Designing a minibinder against POP5

The site on ribonuclease P/MRP protein subunit POP5 from Chlamydomonadales mixes two kinds of chemistry. Leucines, valines, alanines and tyrosines offer surface that a binder can bury, but among them lie lysine, arginine and glutamate side chains that need water or a polar partner. A binder has to cover the first kind while accommodating the second.

The target sequence is: MVRLKNRYLLLEISWKDGKLDESYNDNVLLQALRDSVALNFGDFGLGSNLSSLQVKYYSPYTDVGIVRCATAEHERVVAALALMTDVRQRPAAVRVLRVAGTLATCKEAAVARSAEKLLRTRLGRQHQANAEQLHQQVSALEL

The starting design, a helical minibinder of 65 residues, is: MNFEDFSKEQLDELFEYFPQFRRLSEQAEAEGRPFDSEYIKSAVKEMSPEEQIEFFVLIELLKID

In silico complex, binder last:
């Protein structure tokens, strides 16, 4: 017996090309998800009450997203996300990182994941620059 | 945007990622100025483009309801 009406899915998109494309937003992801549901579960899957299916958040800078769906449908939606091979014909894989009963819990996890990804990007650039500087100093000494 | 609408927990998360905002909040208090959207907008304009993107990513996420 289901007590909560909705589930919140924390997801992450991995693009095959690894590129940033700012044209990707919550509406683009929602359409791709609806297409995956139709493809894998047919029109009867779409005939369920999908009015509660929403992309609450997506950022192309972190590729982190949040999907709300009805509790009764959430296993289908997780499967539809996992079966996606592209968004708008751009090759991608989608991974559901967490299933939460409230937006607040999902939001907290999304913030943690987003901050981790943003910090890792900064540290990668910083370490690369430092390594290049050190390499130049060593090369100058050997010449 | 008015940070008086954010919970203390949301502001603490923001300040942990952007410690410069904690310092700016303390500066605004010392100046007798509200730490409001106009103050924050000025501070964000002085950030690097990468920091501006990080700020908008996190603030938009904190604001969803």
């Amino acid at each position: 017996m289901v007590r909560l009406k909705n589930r919140y899915l924390l997801l992450e998109i991995s693009w095959k090309d690894g590129k940033l494309d700012e044209s990707y937003n919550d509406n683009v992801l929602l359409q791709a998800l609806r297409d995956s549901v139709a493809l894998n579960f047919g029109d009867f899957g779409l005939g369920s009450n999908l009015s509660s299916l929403q992309v609450k958040y997506y950022s192309p800078y972190t590729d982190v997203g949040i999907v709300r769906c009805a509790t009764a449908e959430h296993e289908r939606v997780v499967a539809a996300l996992a079966l996606m091979t592209d968004v708008r014909q751009r090759p991608a894989a989608v991974r559901v990182l967490r299933v939460a009963g409230t937006l607040a819990t999902c939001k907290e996890a999304a913030v943690a994941r987003s901050a981790e990804k943003l910090l890792r990007t900064r540290l990668g650039r910083q370490h690369q620059a430092n390594a290049e500087q050190l390499h130049q100093q060593v090369s100058a000494l050997e010449l | 945007m008015n940070f008086e609408d954010f919970s203390k927990e949301q502001l603490d998360e923001l300040f942990e990622y952007f410690p410069q905002f904690r310092r700016l909040s303390e500066q605004a208090e010392a100046e007798g100025r509200p730490f409001d959207s106009e103050y924050i907008k000025s501070a964000v304009k002085e950030m690097s483009p990468e920091e501006q993107i990080e700020f908008f990513v996190l603030i938009e996420l904190l604001k969803i309801d």

All structures and outcomes here come from computation, not from experiment. Each design is made from the running best, which is initially the starting design.

The first design combines L61E, in the binder's fourth helix, with D65L at its C-terminus, and is predicted to be a far worse binder than the running best. Binder Leu61 originally rests against target Tyr57, Ala110 and Val111, while Asp65 has a backbone hydrogen bond to target Lys56. The variant has no reliable placement on the target. A charge in that nonpolar patch is a likely cause, though the two edits cannot be separated.

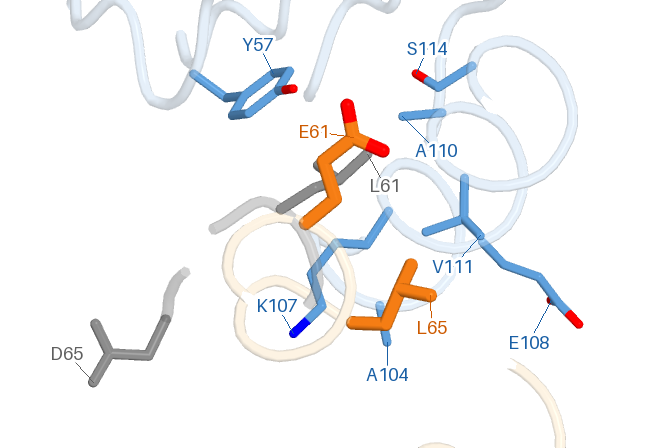
L61E and D65L overlaid on the earlier pose near target Tyr57, Ala110 and Val111, with old side chains gray, new ones orange and target residues blue. These views use one predicted model apiece and draw its polar contacts as dashes; some don't hold up in repeat predictions, and the text doesn't count them.

Binding is next evaluated for I64Y, which hurts it in the prediction. Ile64, in the binder's tail, lies against target Tyr57 and Lys107 and has a backbone hydrogen bond to that lysine. With tyrosine, no convincing complex forms, perhaps because the ring is too large for the space.

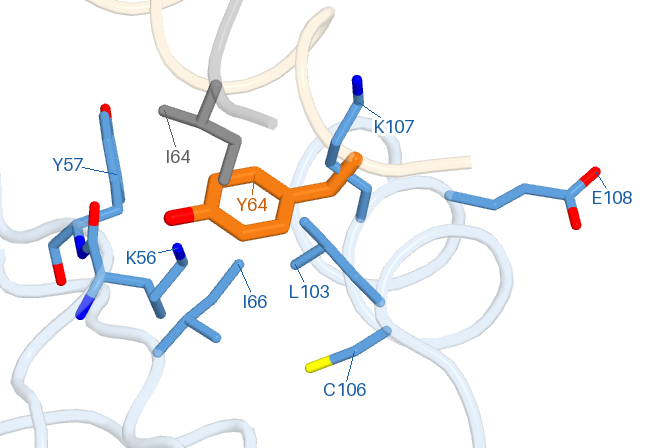
I64Y overlaid on the earlier pose, with target Lys56, Tyr57, Leu103 and Lys107.

Relative to the running best, L61I gives about the same predicted binding and is not kept. Isoleucine retains the contacts with target Tyr57, Ala110 and Val111 and adds Lys107, while binder Ile64 gains target Lys56 and Leu103. The patch seems to accept either aliphatic shape, and added contacts need not mean an improvement.

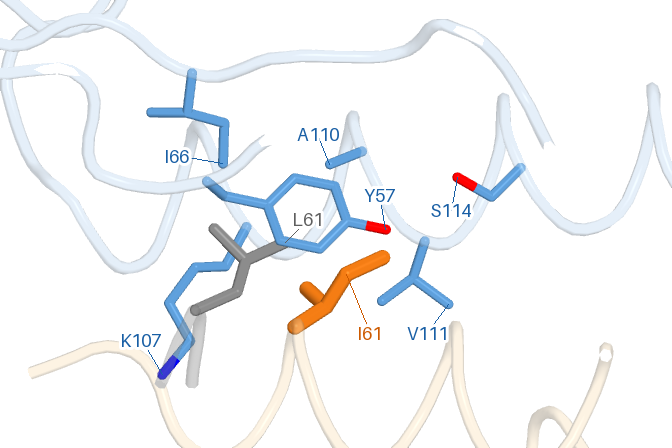
L61I among target Tyr57, Lys107, Ala110 and Val111.

The design with E50Q and I64D looks like a much worse binder in the model. Binder Glu50 only grazes target Arg125, whereas Ile64 is seated against target Tyr57 and Lys107. The variant finds no dependable pose. Trading the tail's hydrophobic side chain for a short, charged one is the more plausible cause, although E50Q may contribute.

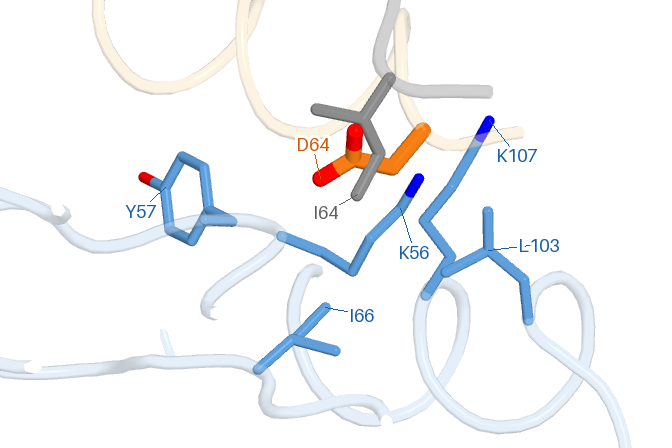
I64D overlaid on the earlier pose, beside target Tyr57, Leu103 and Lys107.

The edit E54Y hurts computed binding. Binder Glu54, in the fourth helix, lies along target Leu118 and forms a salt bridge with Arg122. Tyrosine cannot supply that charge pairing and is bulkier, either of which might explain why the variant's position is uncertain.

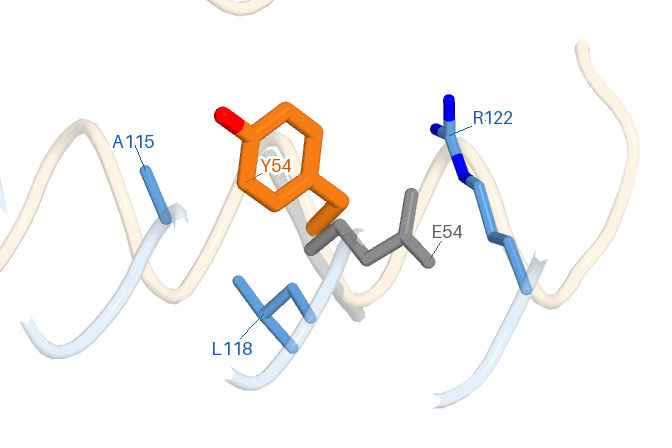
E54Y overlaid on the earlier pose, with target Ala115, Leu118 and Arg122.

E60L makes the design a far poorer predicted binder. Binder Glu60, also in the fourth helix, only brushes target Tyr57, yet the leucine variant has no well-defined bound arrangement. The contacts do not explain so large an effect.

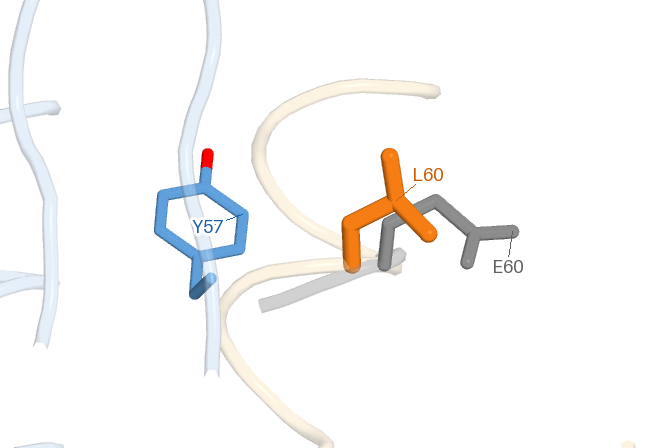
E60L overlaid on the earlier pose, next to target Tyr57.

The I64M variant is expected to bind worse than the running best. Methionine is still hydrophobic, but the binder can no longer be placed with confidence. The spot by target Tyr57 and Lys107 may prefer a compact, branched side chain to a long, flexible one.

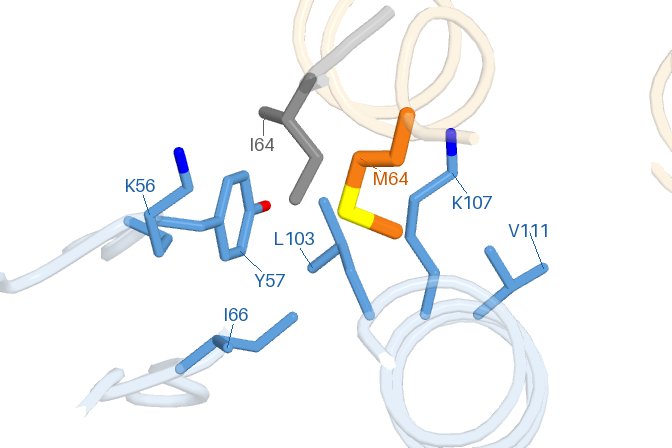
I64M overlaid on the earlier pose, among target Tyr57, Leu103, Lys107 and Val111.

Binding is modelled for F18Y, which weakens it. Binder Phe18 sits in a loop with no lasting target contact, and adding a hydroxyl leaves the docking unresolved. No lost contact accounts for this, though an effect on the binder's own fold is possible.

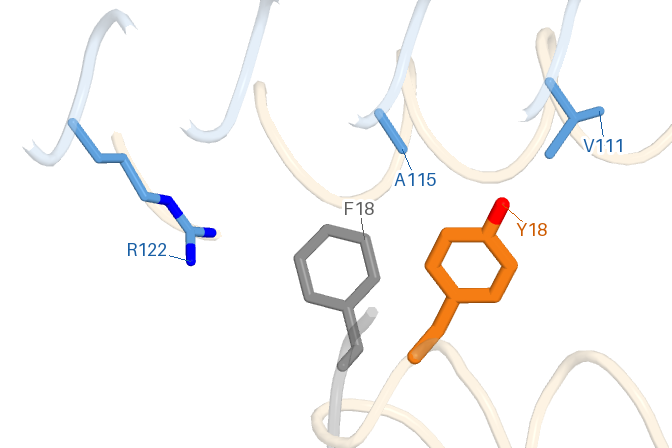
F18Y overlaid on the earlier pose, with target Val111, Ala115 and Arg122.

Together, V57Q and L62Y make a much poorer binder in the prediction. Binder Val57 nestles against target Tyr61 and Leu118, and binder Leu62 has a backbone hydrogen bond to target Lys107. The variant settles into no clear pose. A polar amide may be costly on that hydrophobic surface, or the new ring may disturb the end of the helix.

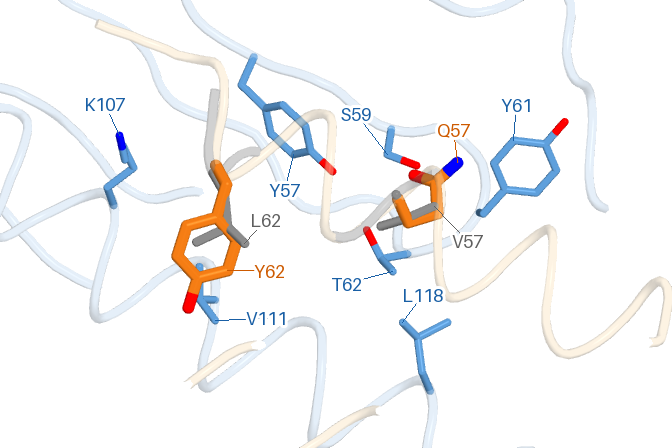
V57Q and L62Y overlaid on the earlier pose, near target Tyr61, Lys107 and Leu118.

The F56L variant is predicted to be a better binder and becomes the running best. Binder Phe56, in the fourth helix, has no persistent target contact, whereas leucine meets target Gln137. Binder Gln52 also gains target Leu134, and binder Ile59 gains target Leu143. The smaller side chain may let the target's C-terminal stretch settle closer to the helix.

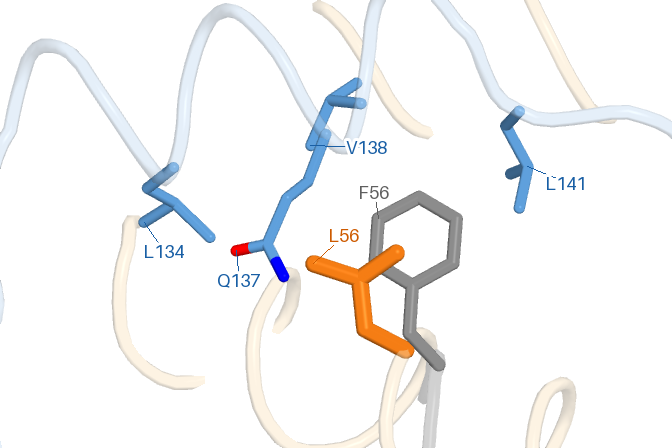
F56L with the old binder overlaid on the new pose, beside target Leu134, Gln137, Val138 and Leu141.

The combination of V44I, P49S, L56F and K63L hurts predicted binding. Binder position 44 keeps its contact with target Val138, and positions 49 and 63 touch the target only lightly before and after. The restored Phe56 merely skims target Gln137 and Leu141, while binder Phe55 and Ile59 lose target Leu141 and Leu143, respectively. This fits a preference for leucine at 56, without isolating it.

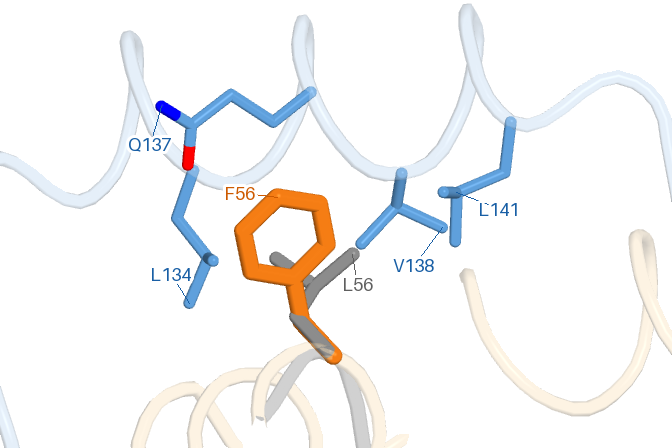
L56F with target Leu134, Gln137, Val138 and Leu141.

Relative to the running best, K41M with F55H gives a far poorer computed binder. Binder Lys41, in the third helix, has only glancing contact with target Leu141 and Leu143, but binder Phe55 presses against both. No trustworthy pose emerges for the variant. The smaller, more polar histidine probably covers those leucines less well, though K41M may share the blame.

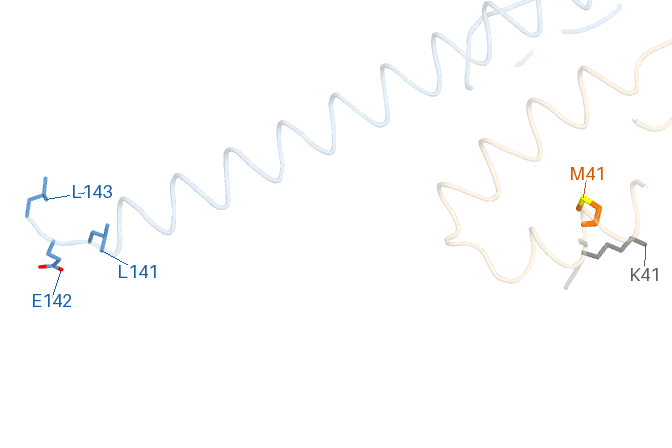
K41M near target Leu141, Glu142 and Leu143.

The E13I variant looks like a better binder in the model and is carried forward. Binder Glu13, in the first helix, sits close to the like charge of target Glu108. Isoleucine makes only light contact with target Val111, so relief of repulsion seems a likelier explanation than direct packing. Elsewhere, binder Lys41, Lys45 and Ile53 gain target Ser139, Val138 and Ala129, respectively. The improvement comes even though binder Tyr17 loses target Ala112 and binder Glu54 loses its salt bridge to target Arg122.

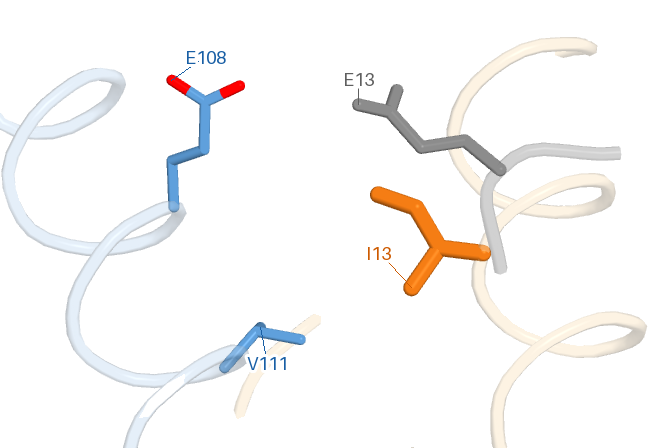
E13I beside target Glu108 and Val111.

Binding is computed for I53L with L61I, which together help it, making this the running best. At binder position 53, leucine keeps target Tyr61 and Leu134 and exchanges Gln126 and Ala129 for Leu118. Binder Ile61 again adds target Lys107. Binder Tyr17 regains target Ala112, binder Pro49 gains target Ala131, and binder Glu50 moves from target Gln126 to Arg122, while binder Lys45 loses a hydrogen bond to target Ser139. Since L61I alone is neutral in the starting design, better hydrophobic fit at 53 is a reasonable guess, but the edits may act jointly.

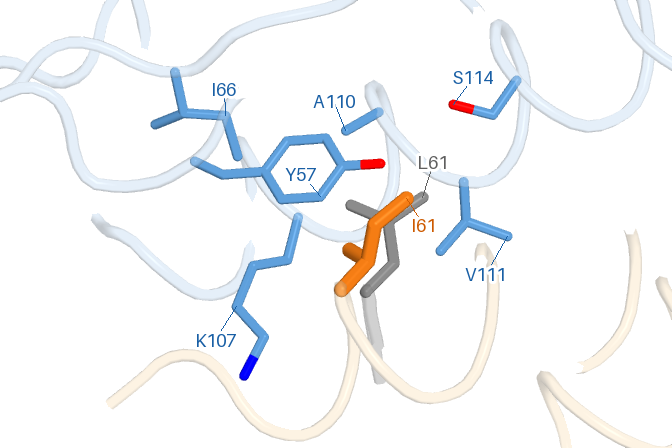
L61I with target Tyr57, Lys107, Ala110, Val111 and Ser114.

L58F and I64V together make the design a poorer predicted binder. Binder Leu58 contacts target Val111, and phenylalanine extends this to Ala115 and Leu118. Binder Val64 keeps the isoleucine's contacts with target Lys56, Tyr57, Leu103 and Lys107, including the backbone hydrogen bond. However, binder Lys41 loses target Leu143, and binder Glu50 and Glu54 stop packing against target Arg122. These more distant losses may outweigh the local gain.

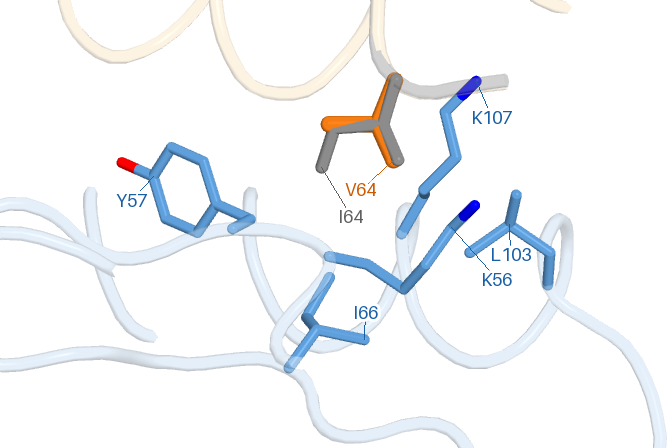
I64V among target Lys56, Tyr57, Leu103 and Lys107.

The variant with M1S, E54H, L56M and V57F is expected to bind worse than the running best. Binder position 1 gives up only faint contacts. Binder His54 touches target Ala115 and Leu118 but lacks the salt bridge to Arg122, which Glu54 has recovered in the running best. Binder Met56 trades target Leu134 for Leu141, and binder Phe57 adds target Tyr61. Despite gains at binder positions 41, 45 and 53, the first helix loses contacts: Ile13 with target Val111, and Tyr17 with target Ala112 and Ala115. The lost charge pair or the added bulk could be responsible.

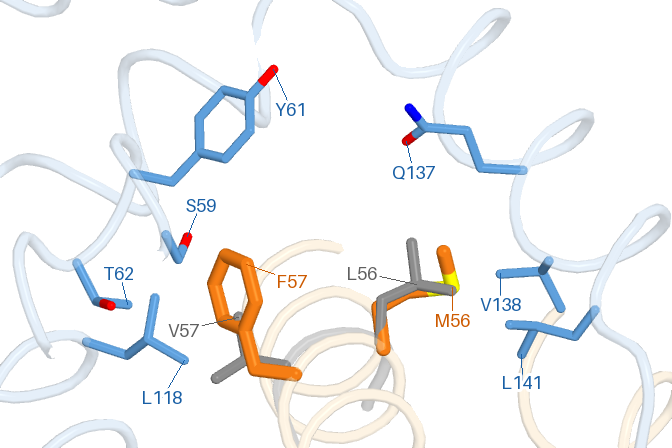
V57F and L56M with target Tyr61, Thr62, Leu118, Gln137, Val138 and Leu141.

The set of Q10D, I40L, L58F and I64V helps modelled binding, and all four edits are kept. Binder Asp10, like the glutamine before it, is only marginally in touch with target Lys107, and binder Leu40 preserves the contact with target Leu143. Binder Phe58 now covers target Val111, Ser114 and Ala115, while binder Val64 loses packing against target Lys107 but keeps the backbone hydrogen bond. Binder Ile13 and Leu56 gain target Glu108 and Leu141, respectively, and binder Lys41, Lys45 and Glu54 each lose some packing.

Because L58F and I64V without the other two edits set the same parent back, the reversal points to Q10D, I40L or both, at least in this combination. Aspartate may be attracted to target Lys107, and leucine may seat the third helix differently, but the contacts do not settle the matter.

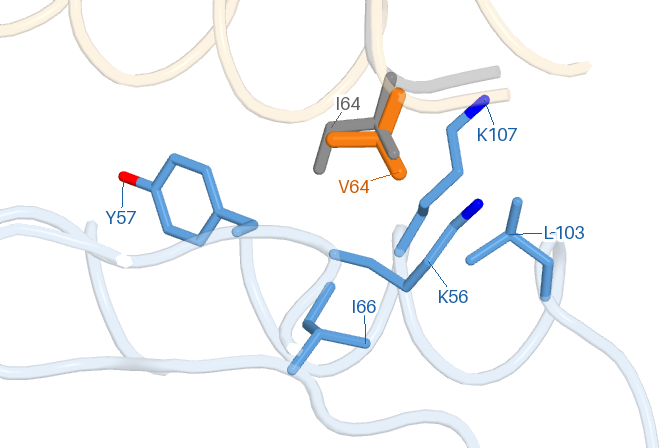
I64V beside target Lys56, Tyr57, Ile66, Leu103 and Lys107.

This design is the overall best, carrying Q10D, E13I, I40L, I53L, F56L, L58F, L61I and I64V. It is predicted to bind far better than the starting design, with a confidently modelled interface.

Its sequence is: MNFEDFSKEDLDILFEYFPQFRRLSEQAEAEGRPFDSEYLKSAVKEMSPEEQLEFLVFIEILKVD

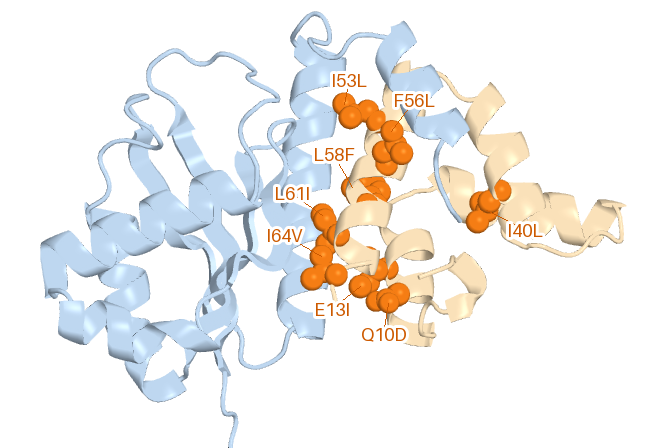
The whole final complex, with the target pale blue, the binder pale orange and side chains that differ from the start as orange spheres.

The predictions favor a binder whose fourth helix and tail present mostly compact aliphatic side chains. These are leucine at 53 and valine at 57 around target Leu118, leucine or isoleucine at 61 against target Tyr57, Ala110 and Val111, and isoleucine at 64 near target Tyr57 and Leu103. Valine at 64 and phenylalanine at 58 are supported only alongside Q10D and I40L. Backbone hydrogen bonds tie this end of the binder to target Lys56 and Lys107. Along the target's C-terminal stretch, the favored binder residues are leucine at 56, phenylalanine at 55 and an aliphatic residue at 40.

Around that core, the predictions favor a nonpolar binder residue at 13 near target Glu108, glutamate at 54 near target Arg122, and keeping binder Glu60 and Phe18 despite their scant contacts. They disfavor long or aromatic side chains at 64 and an acid at 13. On the less direct evidence of combined edits, they also disfavor charged or polar residues at 55, 57, 61 and 64.